Fitting a nanobody to an EthD family reductase

A phenylalanine on a helix of the target, an EthD family reductase, is the landmark of this site. The starting nanobody gathers aromatic side chains around it and hydrogen bonds to its backbone. All structures and binding outcomes here are computed, not measured.

Target sequence: MTAKLTMIYANPVDEEEFERRYKAHKELVSQVPDLLRAEYGKVFPKEDGTPRPRWRTADLYFADYDTAVAAFEHDNGMAVGRDAFDLATGGVEFLLSDIED

Starting nanobody: EVQLVESGGGLVKPGGSLRLSCAASGFALSDNTSFWFRQAPGKEREFVSAISKDGSTQYADSVKGRFTISRDNAKNSLYLQMNSLRAEDTAVYYCVTLVHRNRQLDSYWGQGTLVTVSS

In silico complex, binder last:
């Protein structure tokens, strides 16, 4: 059963610095073993200019739950986790989801 | 409840050594990836070292050869041996674990321990 790991980034301390570092972060994600695909979301700015509820999302797809968890225990997946913590000055949340058809 | 408690920080002269400890409770360190991060005054937080579930380690280039991460599964504790300390190593050091349990992934951070390297 297909599973995904969702990363949800809160608003960073420095938005421009986050975006600059995120380019390299996406390259690290592309090297995660057994990754089927990734989707990178940037939350729409609000019309009234108040802070967004979140800054960015990433959805990483895997063949199943066990593959998703194991991917972050290898060198490349561990590098993604460490880089996410460096990047996420406002915090990052992780969600594991079953993909329903 | 999950807790991470750092200790072992202090004042040390350049070239000295310190060993940081992080006692974990509420989960097993052996089942998870753990990290040391640090934050110097006025700077962004930065990665120091990581140890995976299987024992593989990673280090920031700035600390390679000087710092060693280790884990004692029986004591459920994470360590950072810091040798050849430099002024630029002055920071608050945080123990961090990405805990996988009950089909959730949650990050937990300790309160930090201060390391000051000064003559």
């Amino acid at each position: 059963m297909t599973a995904k790991l969702t990363m949800i980034y809160a608003n960073p301390v420095d938005e421009e610095e986050f975006e600059r570092r995120y380019k390299a972060h996406k390259e690290l994600v592309s090297q995660v073993p057994d990754l089927l695909r990734a989707e990178y979301g940037k939350v729409f700015p609000k019309e009234d200019g108040t802070p967004r509820p979140r800054w960015r999302t990433a959805d990483l797809y895997f063949a199943d739950y066990d593959t998703a968890v194991a991917a972050f225990e290898h060198d490349n997946g561990m590098a993604v986790g460490r880089d996410a913590f460096d990047l996420a000055t406002g915090g990052v949340e992780f969600l594991l989801s079953d993909i329903e058809d | 409840e999950v807790q991470l408690v750092e200790s072992g920080g202090g004042l040390v002269k350049p070239g000295g050594s310190l060993r940081l400890s992080c006692a974990a409770s509420g989960f097993a360190l052996s089942d998870n990836t753990s990290f040391w991060f640090r934050q110097a005054p006025g700077k962004e937080r930065e990665f120091v070292s990581a140890i995976s579930k299987d024992g593989s380690t990673q280090y920031a280039d700035s600390v390679k050869g000087r710092f060693t991460i280790s884990r004692d599964n029986a004591k459920n504790s994470l360590y950072l041996q810091m040798n050849s300390l430099r002024a630029e190593d002055t920071a608050v050091y945080y123990c961090v674990t990405l805990v996988h349990r009950n089909r959730q992934l949650d990050s937990y951070w300790g309160q930090g321990t201060l390391v000051t390297v000064s003559s």

Numbering runs sequentially along each chain, without an antibody scheme. The landmark is target Phe85, contacted by the binder's Phe35, Phe37, Val96, Ser107 and Trp109. The binder's CDR2 loop meets a helical stretch bearing target Glu73, Asp75, Met78 and Arg82, while CDR3 covers a greasier patch around target Tyr65, Val69, Phe94 and Leu96. Every change is made in the binder, and each design is built on and compared with the current lead.

The first design is p.Ser52Asn/p.Asp54Gly in CDR2. Ser52 rests against target Met78, and Asp54 has no lasting contact. Computed binding goes up, making this the current lead. Asn52 keeps Met78 and hydrogen bonds to the backbone of target Glu73. Binder Ser56 gains a bond to target Asp75, though binder Lys53 loses its salt bridge to Glu73. The new bonds may help, as may removing an acid near an acidic surface.

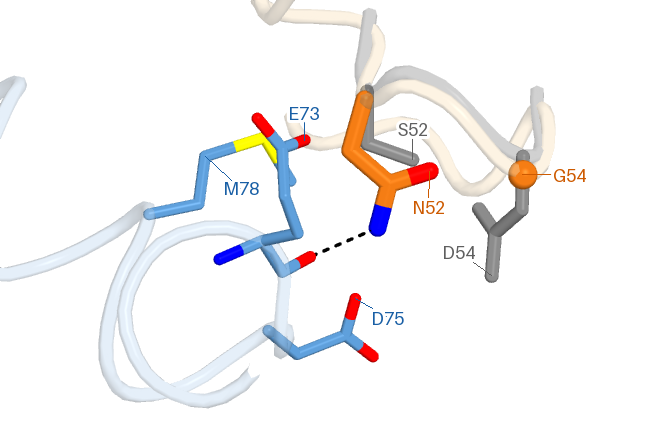
The p.Ser52Asn/p.Asp54Gly changes, with old side chains in gray, new ones in orange and target Glu73, Asp75 and Met78 in blue. Dashes in these pictures mark polar contacts in a single prediction; only those that persist from model to model count as bonds in the text.

Next, p.Leu105Trp enlarges a CDR3 leucine that touches target Phe94. It comes out behind in the prediction. The tryptophan reaches target Leu5, Val69, Phe72 and Leu96 but misses Phe94, and binder His100 stops packing against target Tyr65. In this setting, the large ring may displace more than it adds.

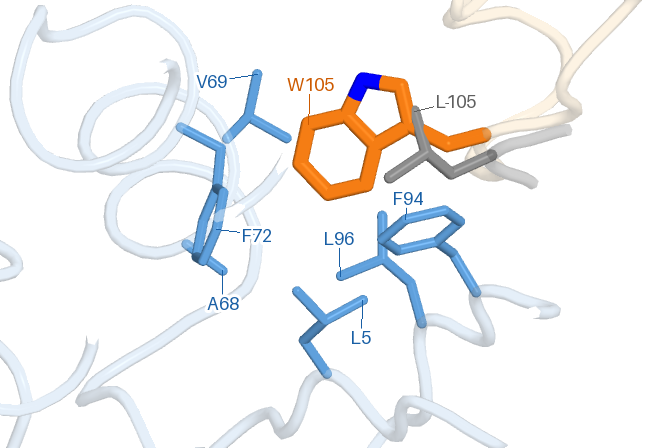
The p.Leu105Trp change among target Leu5, Val69, Phe72, Phe94 and Leu96.

The design p.Asp31Pro/p.Thr33Val/p.Leu105Ile alters the same leucine along with CDR1, where Asp31 grazes target Glu73 and Thr33 meets target Met78. Computed binding goes down. Pro31 and Val33 keep the old contacts, while Ile105 trades target Phe94 for Leu96. That trade could be the cost, though a stiffened CDR1 could be too.

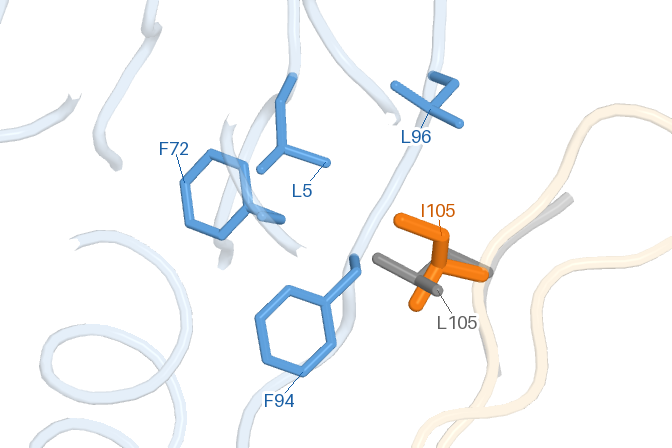
The p.Leu105Ile change beside target Leu5, Phe72, Phe94 and Leu96.

In p.Ala50Val/p.Lys53Arg/p.Leu105Trp, the old residues touch target Met78, Glu73 and Phe94, respectively. The combination is predicted to be advantageous and becomes the current lead. In CDR2, Val50 stays on Met78, and Arg53 holds Glu73 through a salt bridge and a bond from its own backbone. Trp105 now nestles among target Leu5, Tyr65, Ala68, Val69, Phe72, Phe94 and Leu96, and hydrogen bonds to Tyr65. Since tryptophan alone loses ground, the CDR2 changes plausibly let it sit differently in this hydrophobic pocket.

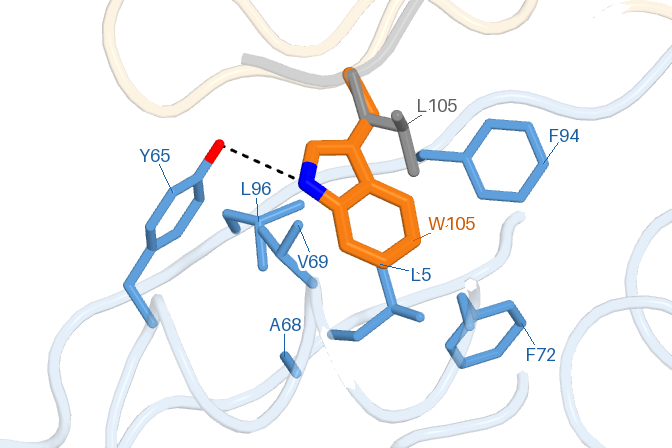
The p.Leu105Trp change with target Leu5, Tyr65, Ala68, Val69, Phe72, Phe94 and Leu96.

With p.Val50Tyr, a ring replaces the small side chain against target Met78. This is predicted to be strongly damaging. Tyr50 still touches Met78, but binder Asn52 and Gln58 lose their bonds to the target backbone. The extra bulk probably pushes CDR2 out of position.

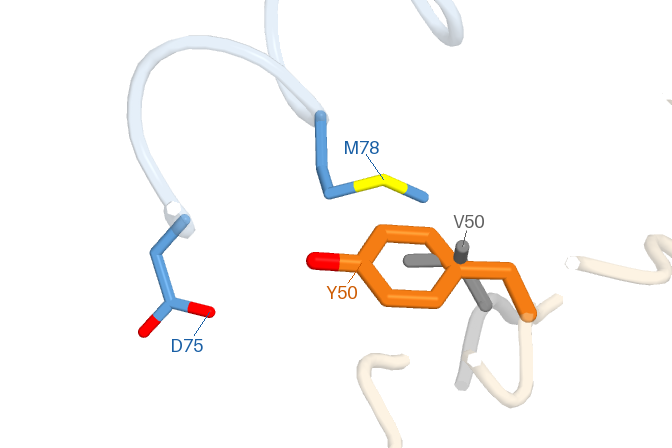
The p.Val50Tyr change beside target Asp75 and Met78.

Then comes p.Gly54His/p.His100Phe/p.Trp105Leu. Gly54 has no stable partner, His100 in CDR3 touches target Val69, and Trp105 fills the pocket. Computed binding goes down sharply. His54 only brushes target Glu73, Phe100 spreads over target Tyr65, Val69, Phe72 and Leu96, and Leu105 keeps part of the pocket. Binder Gln58 also loses its bond to target Arg82. A neighboring ring apparently cannot stand in for the tryptophan here.

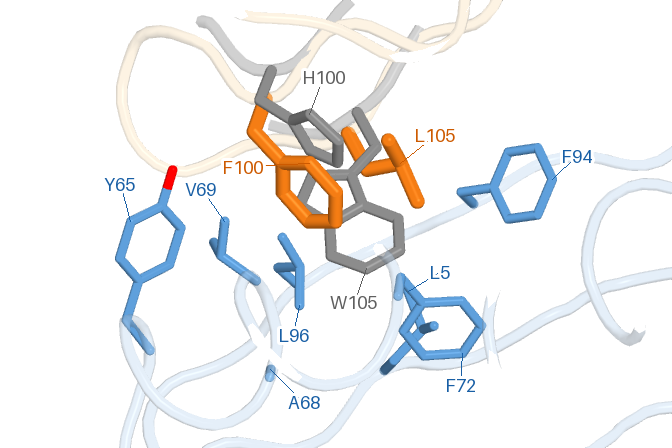
The p.His100Phe/p.Trp105Leu changes among target Tyr65, Val69, Phe72, Phe94 and Leu96.

The design p.Asn52Arg/p.Gln104Phe/p.Ser107Trp replaces the asparagine bonded to target Glu73, a CDR3 glutamine skimming target Tyr65 and the Phe94 to Leu96 strand, and a serine against target Phe85. It comes out far behind in the prediction. No reliable binding arrangement emerges, so new contacts cannot be read. Every replacement is larger, which makes crowding a reasonable guess.

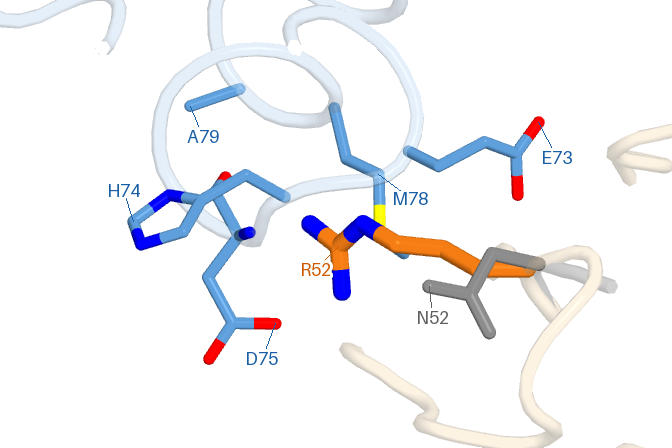
The p.Asn52Arg change, overlaid on the earlier design's pose, near target Glu73, Asp75 and Met78.

In p.Asn52Asp/p.Arg103Trp, that asparagine changes together with a CDR3 arginine lying on target Tyr65. The pair is predicted to be severely damaging, and again the binder's placement is uncertain. Aspartate lacks asparagine's hydrogen bond donor and would bring negative charge toward target Glu73 and Asp75, although Trp103 may share the blame.

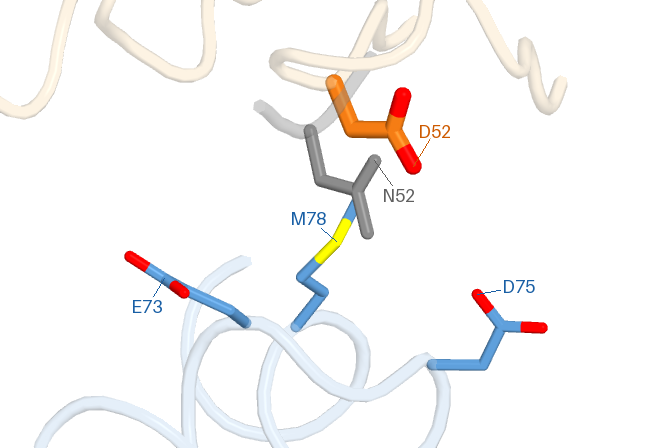
The p.Asn52Asp change near target Glu73, Asp75 and Met78.

Next is p.Ser56Glu/p.Arg103Phe, affecting the serine bonded to target Asp75 and the arginine on target Tyr65. It is predicted to be tolerated, with about the same result, so the current lead stays. Phe103 preserves the Tyr65 contact, while Glu56 puts its charge close to Asp75. The repulsion may be mild, or offset by the new ring.

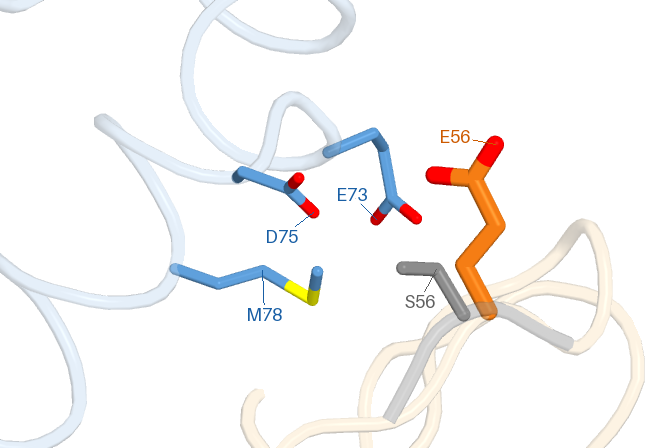
The p.Ser56Glu change beside target Glu73, Asp75 and Met78.

The design p.Ala28Ile/p.Gly55Leu/p.Trp105Leu alters the pocket tryptophan and positions in CDR1 and CDR2 that lack steady contacts. Computed binding goes down. Ile28 and Leu55 find no partner, and Leu105 reaches only target Phe94 and Leu96. The emptier pocket is the likeliest cause.

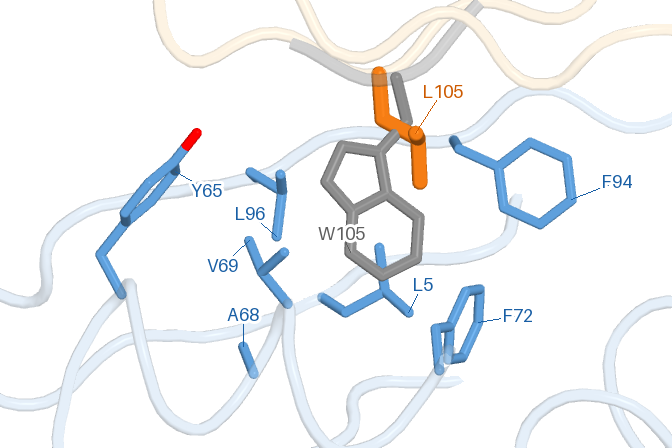
The p.Trp105Leu change among target Tyr65, Phe72, Phe94 and Leu96.

With p.Arg103Tyr/p.Ser107Asp, the changes fall on CDR3 residues touching target Tyr65 and Phe85. The design comes out about level in the prediction and is not carried forward. Both contacts survive, though binder Arg53 loses its salt bridge. Position 103 seems able to meet Tyr65 with either arginine or a single aromatic ring.

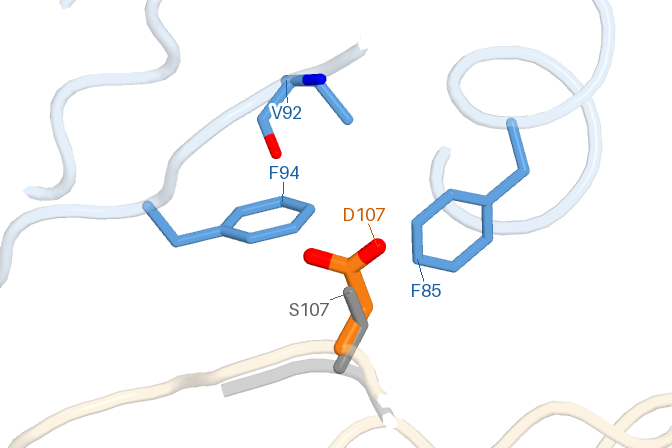
The p.Ser107Asp change beside target Phe85, Val92 and Phe94.

In p.Arg53Lys/p.Trp105Val, the residues holding target Glu73 and the pocket both shrink. This is predicted to be damaging. Lys53 stays on Glu73 without a salt bridge, Val105 touches only target Phe94 and Leu96, and binder Arg45 loses its bond to the backbone of target Phe85. Valine is probably too short to span the pocket.

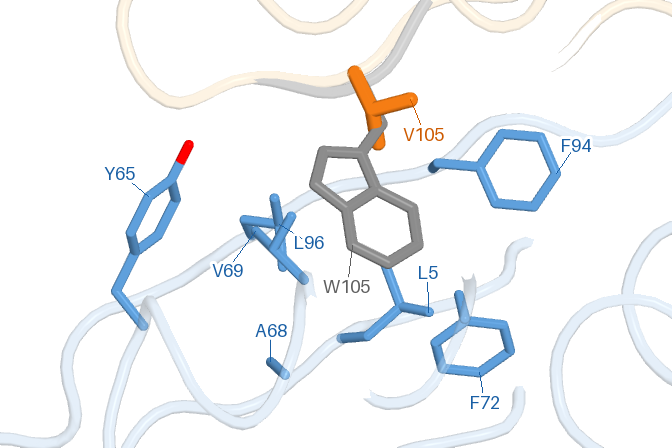
The p.Trp105Val change among target Tyr65, Phe72, Phe94 and Leu96.

The design p.Arg53Lys/p.Gln58Trp pairs the same change at target Glu73 with another in CDR2. Gln58 lies on target Met78 and hydrogen bonds to target Arg82 and the Asp75 backbone. Computed binding goes down steeply. Lys53 keeps the salt bridge, but Trp58 merely leans on Asp75 and Met78, and binder Asn52 loses its bond to the target backbone. This spot appears to need the glutamine amide, which can both donate and accept hydrogen bonds.

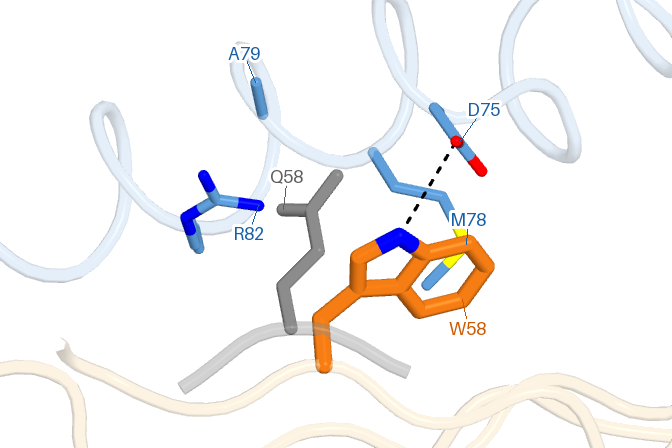
The p.Gln58Trp change beside target Asp75, Met78, Ala79 and Arg82.

Next, p.Asn52Pro/p.Arg53Gln replaces the neighbors that grip target Glu73. It comes out far behind in the prediction. Pro52 keeps target Met78 but cannot donate a hydrogen bond, and Gln53 scarcely reaches Glu73. Binder Val50 and Gln58 slip off Met78, suggesting that the whole loop is disturbed.

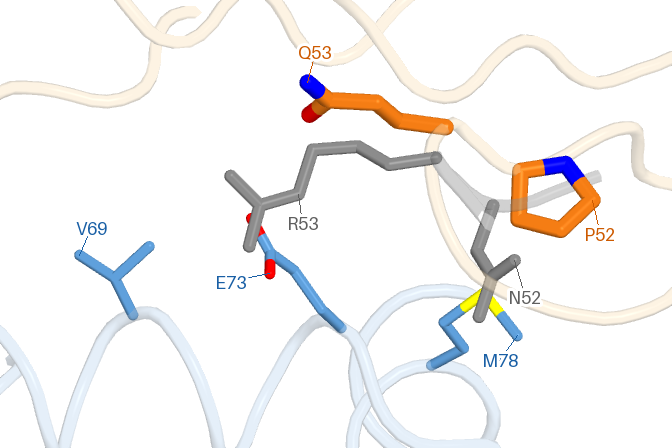
The p.Asn52Pro/p.Arg53Gln changes near target Val69, Glu73 and Met78.

In p.Phe35Trp/p.Leu98Tyr/p.Trp105Leu, the old residues occupy target Arg82 and Phe85, target Phe94, and the pocket, respectively. The set is predicted to be strongly damaging. Trp35 adds target Gly81 and Tyr98 adds Phe85, but Leu105 retains only target Leu96. Binder Arg45 and Gln58 lose their bonds to Phe85 and Arg82. Larger rings may wedge the surfaces apart, compounding the loss of Trp105.

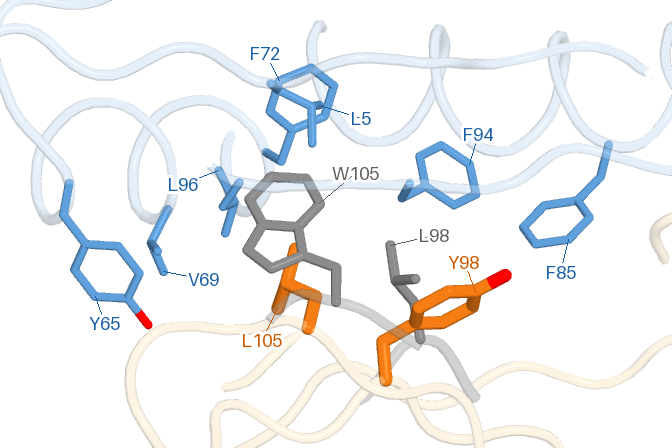
The p.Leu98Tyr/p.Trp105Leu changes with target Tyr65, Phe85, Phe94 and Leu96.

The design p.Arg53Lys/p.His100Phe/p.Trp105Val changes the contacts with target Glu73, Val69 and the pocket. Computed binding goes down. Lys53 keeps only its backbone bond, Phe100 touches target Val69, Phe72 and Leu96, and Val105 meets target Phe94 and Leu96. Neither hydrophobic replacement reaches target Tyr65, which may be part of the shortfall.

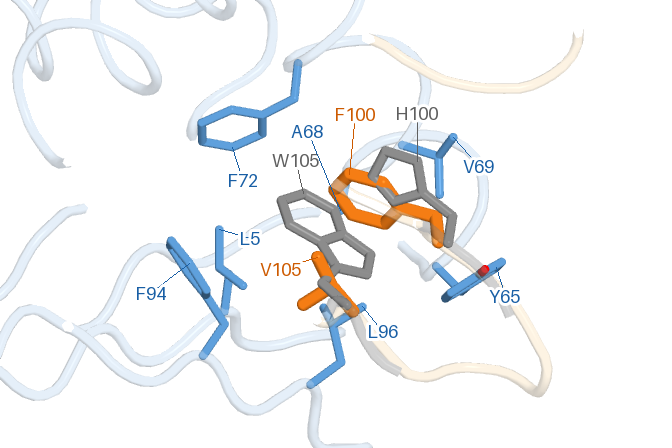
The p.His100Phe/p.Trp105Val changes among target Tyr65, Val69, Phe72, Phe94 and Leu96.

With p.Arg103Ala/p.Gln104Tyr, CDR3 swaps the arginine on target Tyr65 and the glutamine skimming the nearby strand. The design comes out far behind in the prediction. Ala103 forms a backbone-to-backbone bond with target Leu96, and Tyr104 rests on target Leu95. The loop seems to shift toward the strand, at the expense of position 103's hold on Tyr65.

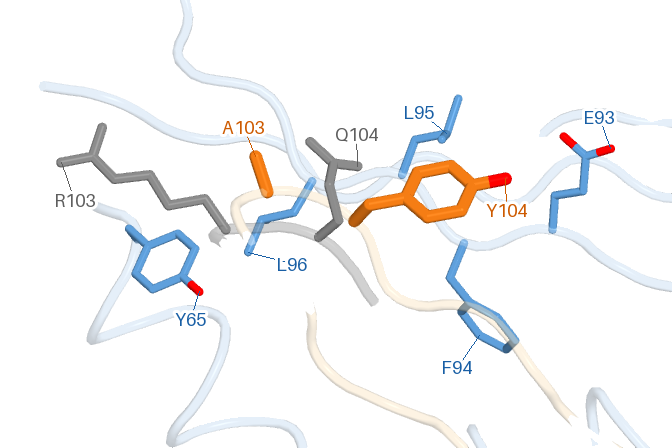
The p.Arg103Ala/p.Gln104Tyr changes near target Tyr65, Phe94, Leu95 and Leu96.

On its own, p.Trp105Val shortens the side chain in the pocket. It is predicted to be damaging. Val105 keeps target Phe94 and Leu96 but loses Leu5 and the helical wall, including the bond to target Tyr65. This isolates the tryptophan's advantage over valine in the current lead, which likely comes from bridging helix and strands.

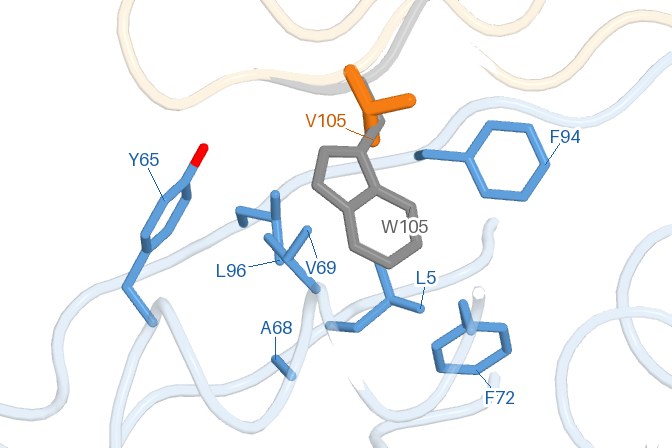
The p.Trp105Val change with target Leu5, Tyr65, Val69, Phe72, Phe94 and Leu96.

The change p.Asn102Asp adds a charge at a CDR3 position with no lasting target contact. Computed binding goes up, and this becomes the current lead. Asp102 has no steady partner either, although binder Asn52 now packs against target Glu73 and binder Gln104 against target Leu96. The contacts offer no direct explanation; an effect on loop shape is possible.

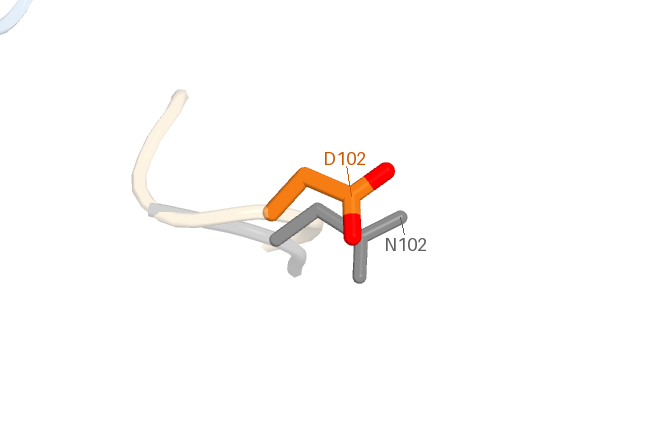
The p.Asn102Asp change, with no target residue near enough to draw.

That design is the best overall and comes out far ahead of the start in the prediction. It carries p.Ala50Val/p.Ser52Asn/p.Lys53Arg/p.Asp54Gly/p.Asn102Asp/p.Leu105Trp.

Final nanobody: EVQLVESGGGLVKPGGSLRLSCAASGFALSDNTSFWFRQAPGKEREFVSVINRGGSTQYADSVKGRFTISRDNAKNSLYLQMNSLRAEDTAVYYCVTLVHRDRQWDSYWGQGTLVTVSS

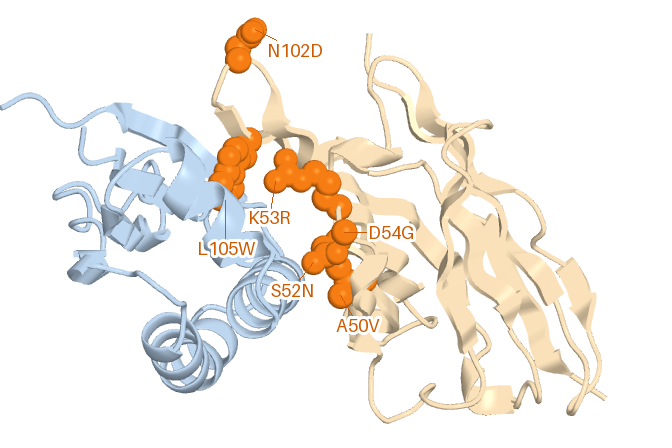
The final complex, with the target in pale blue, the binder in pale orange and side chains that differ from the start as orange spheres.

The predictions favor a binder that keeps an aromatic face, made of Phe35, Phe37, Phe47 and Trp109, against the helix bearing target Arg82 and Phe85, with binder Arg45 bonding to the adjacent backbone. In CDR2 they favor a small hydrophobic residue at 50 against target Met78, and amides at 52 and 58 that bond to the backbone of target Glu73 and Asp75. Arginine at 53 and glycine at 54 belong to the favored combination, but neither is tested alone, and the final model holds Glu73 through the backbone of Arg53 without a salt bridge.

In CDR3 they favor tryptophan at 105, spanning the pocket between target Tyr65 and Phe94, when the Val50 and Arg53 pair accompanies it. They also favor aspartate at 102, and accept arginine, phenylalanine or tyrosine at 103 against Tyr65. They disfavor bulky rings at 50 or 58, designs that give up Asn52, and shrinking Trp105 once it is seated. Added hydrophobic contact generally fares poorly when the hydrogen bonds along the target's helical stretch are lost with it.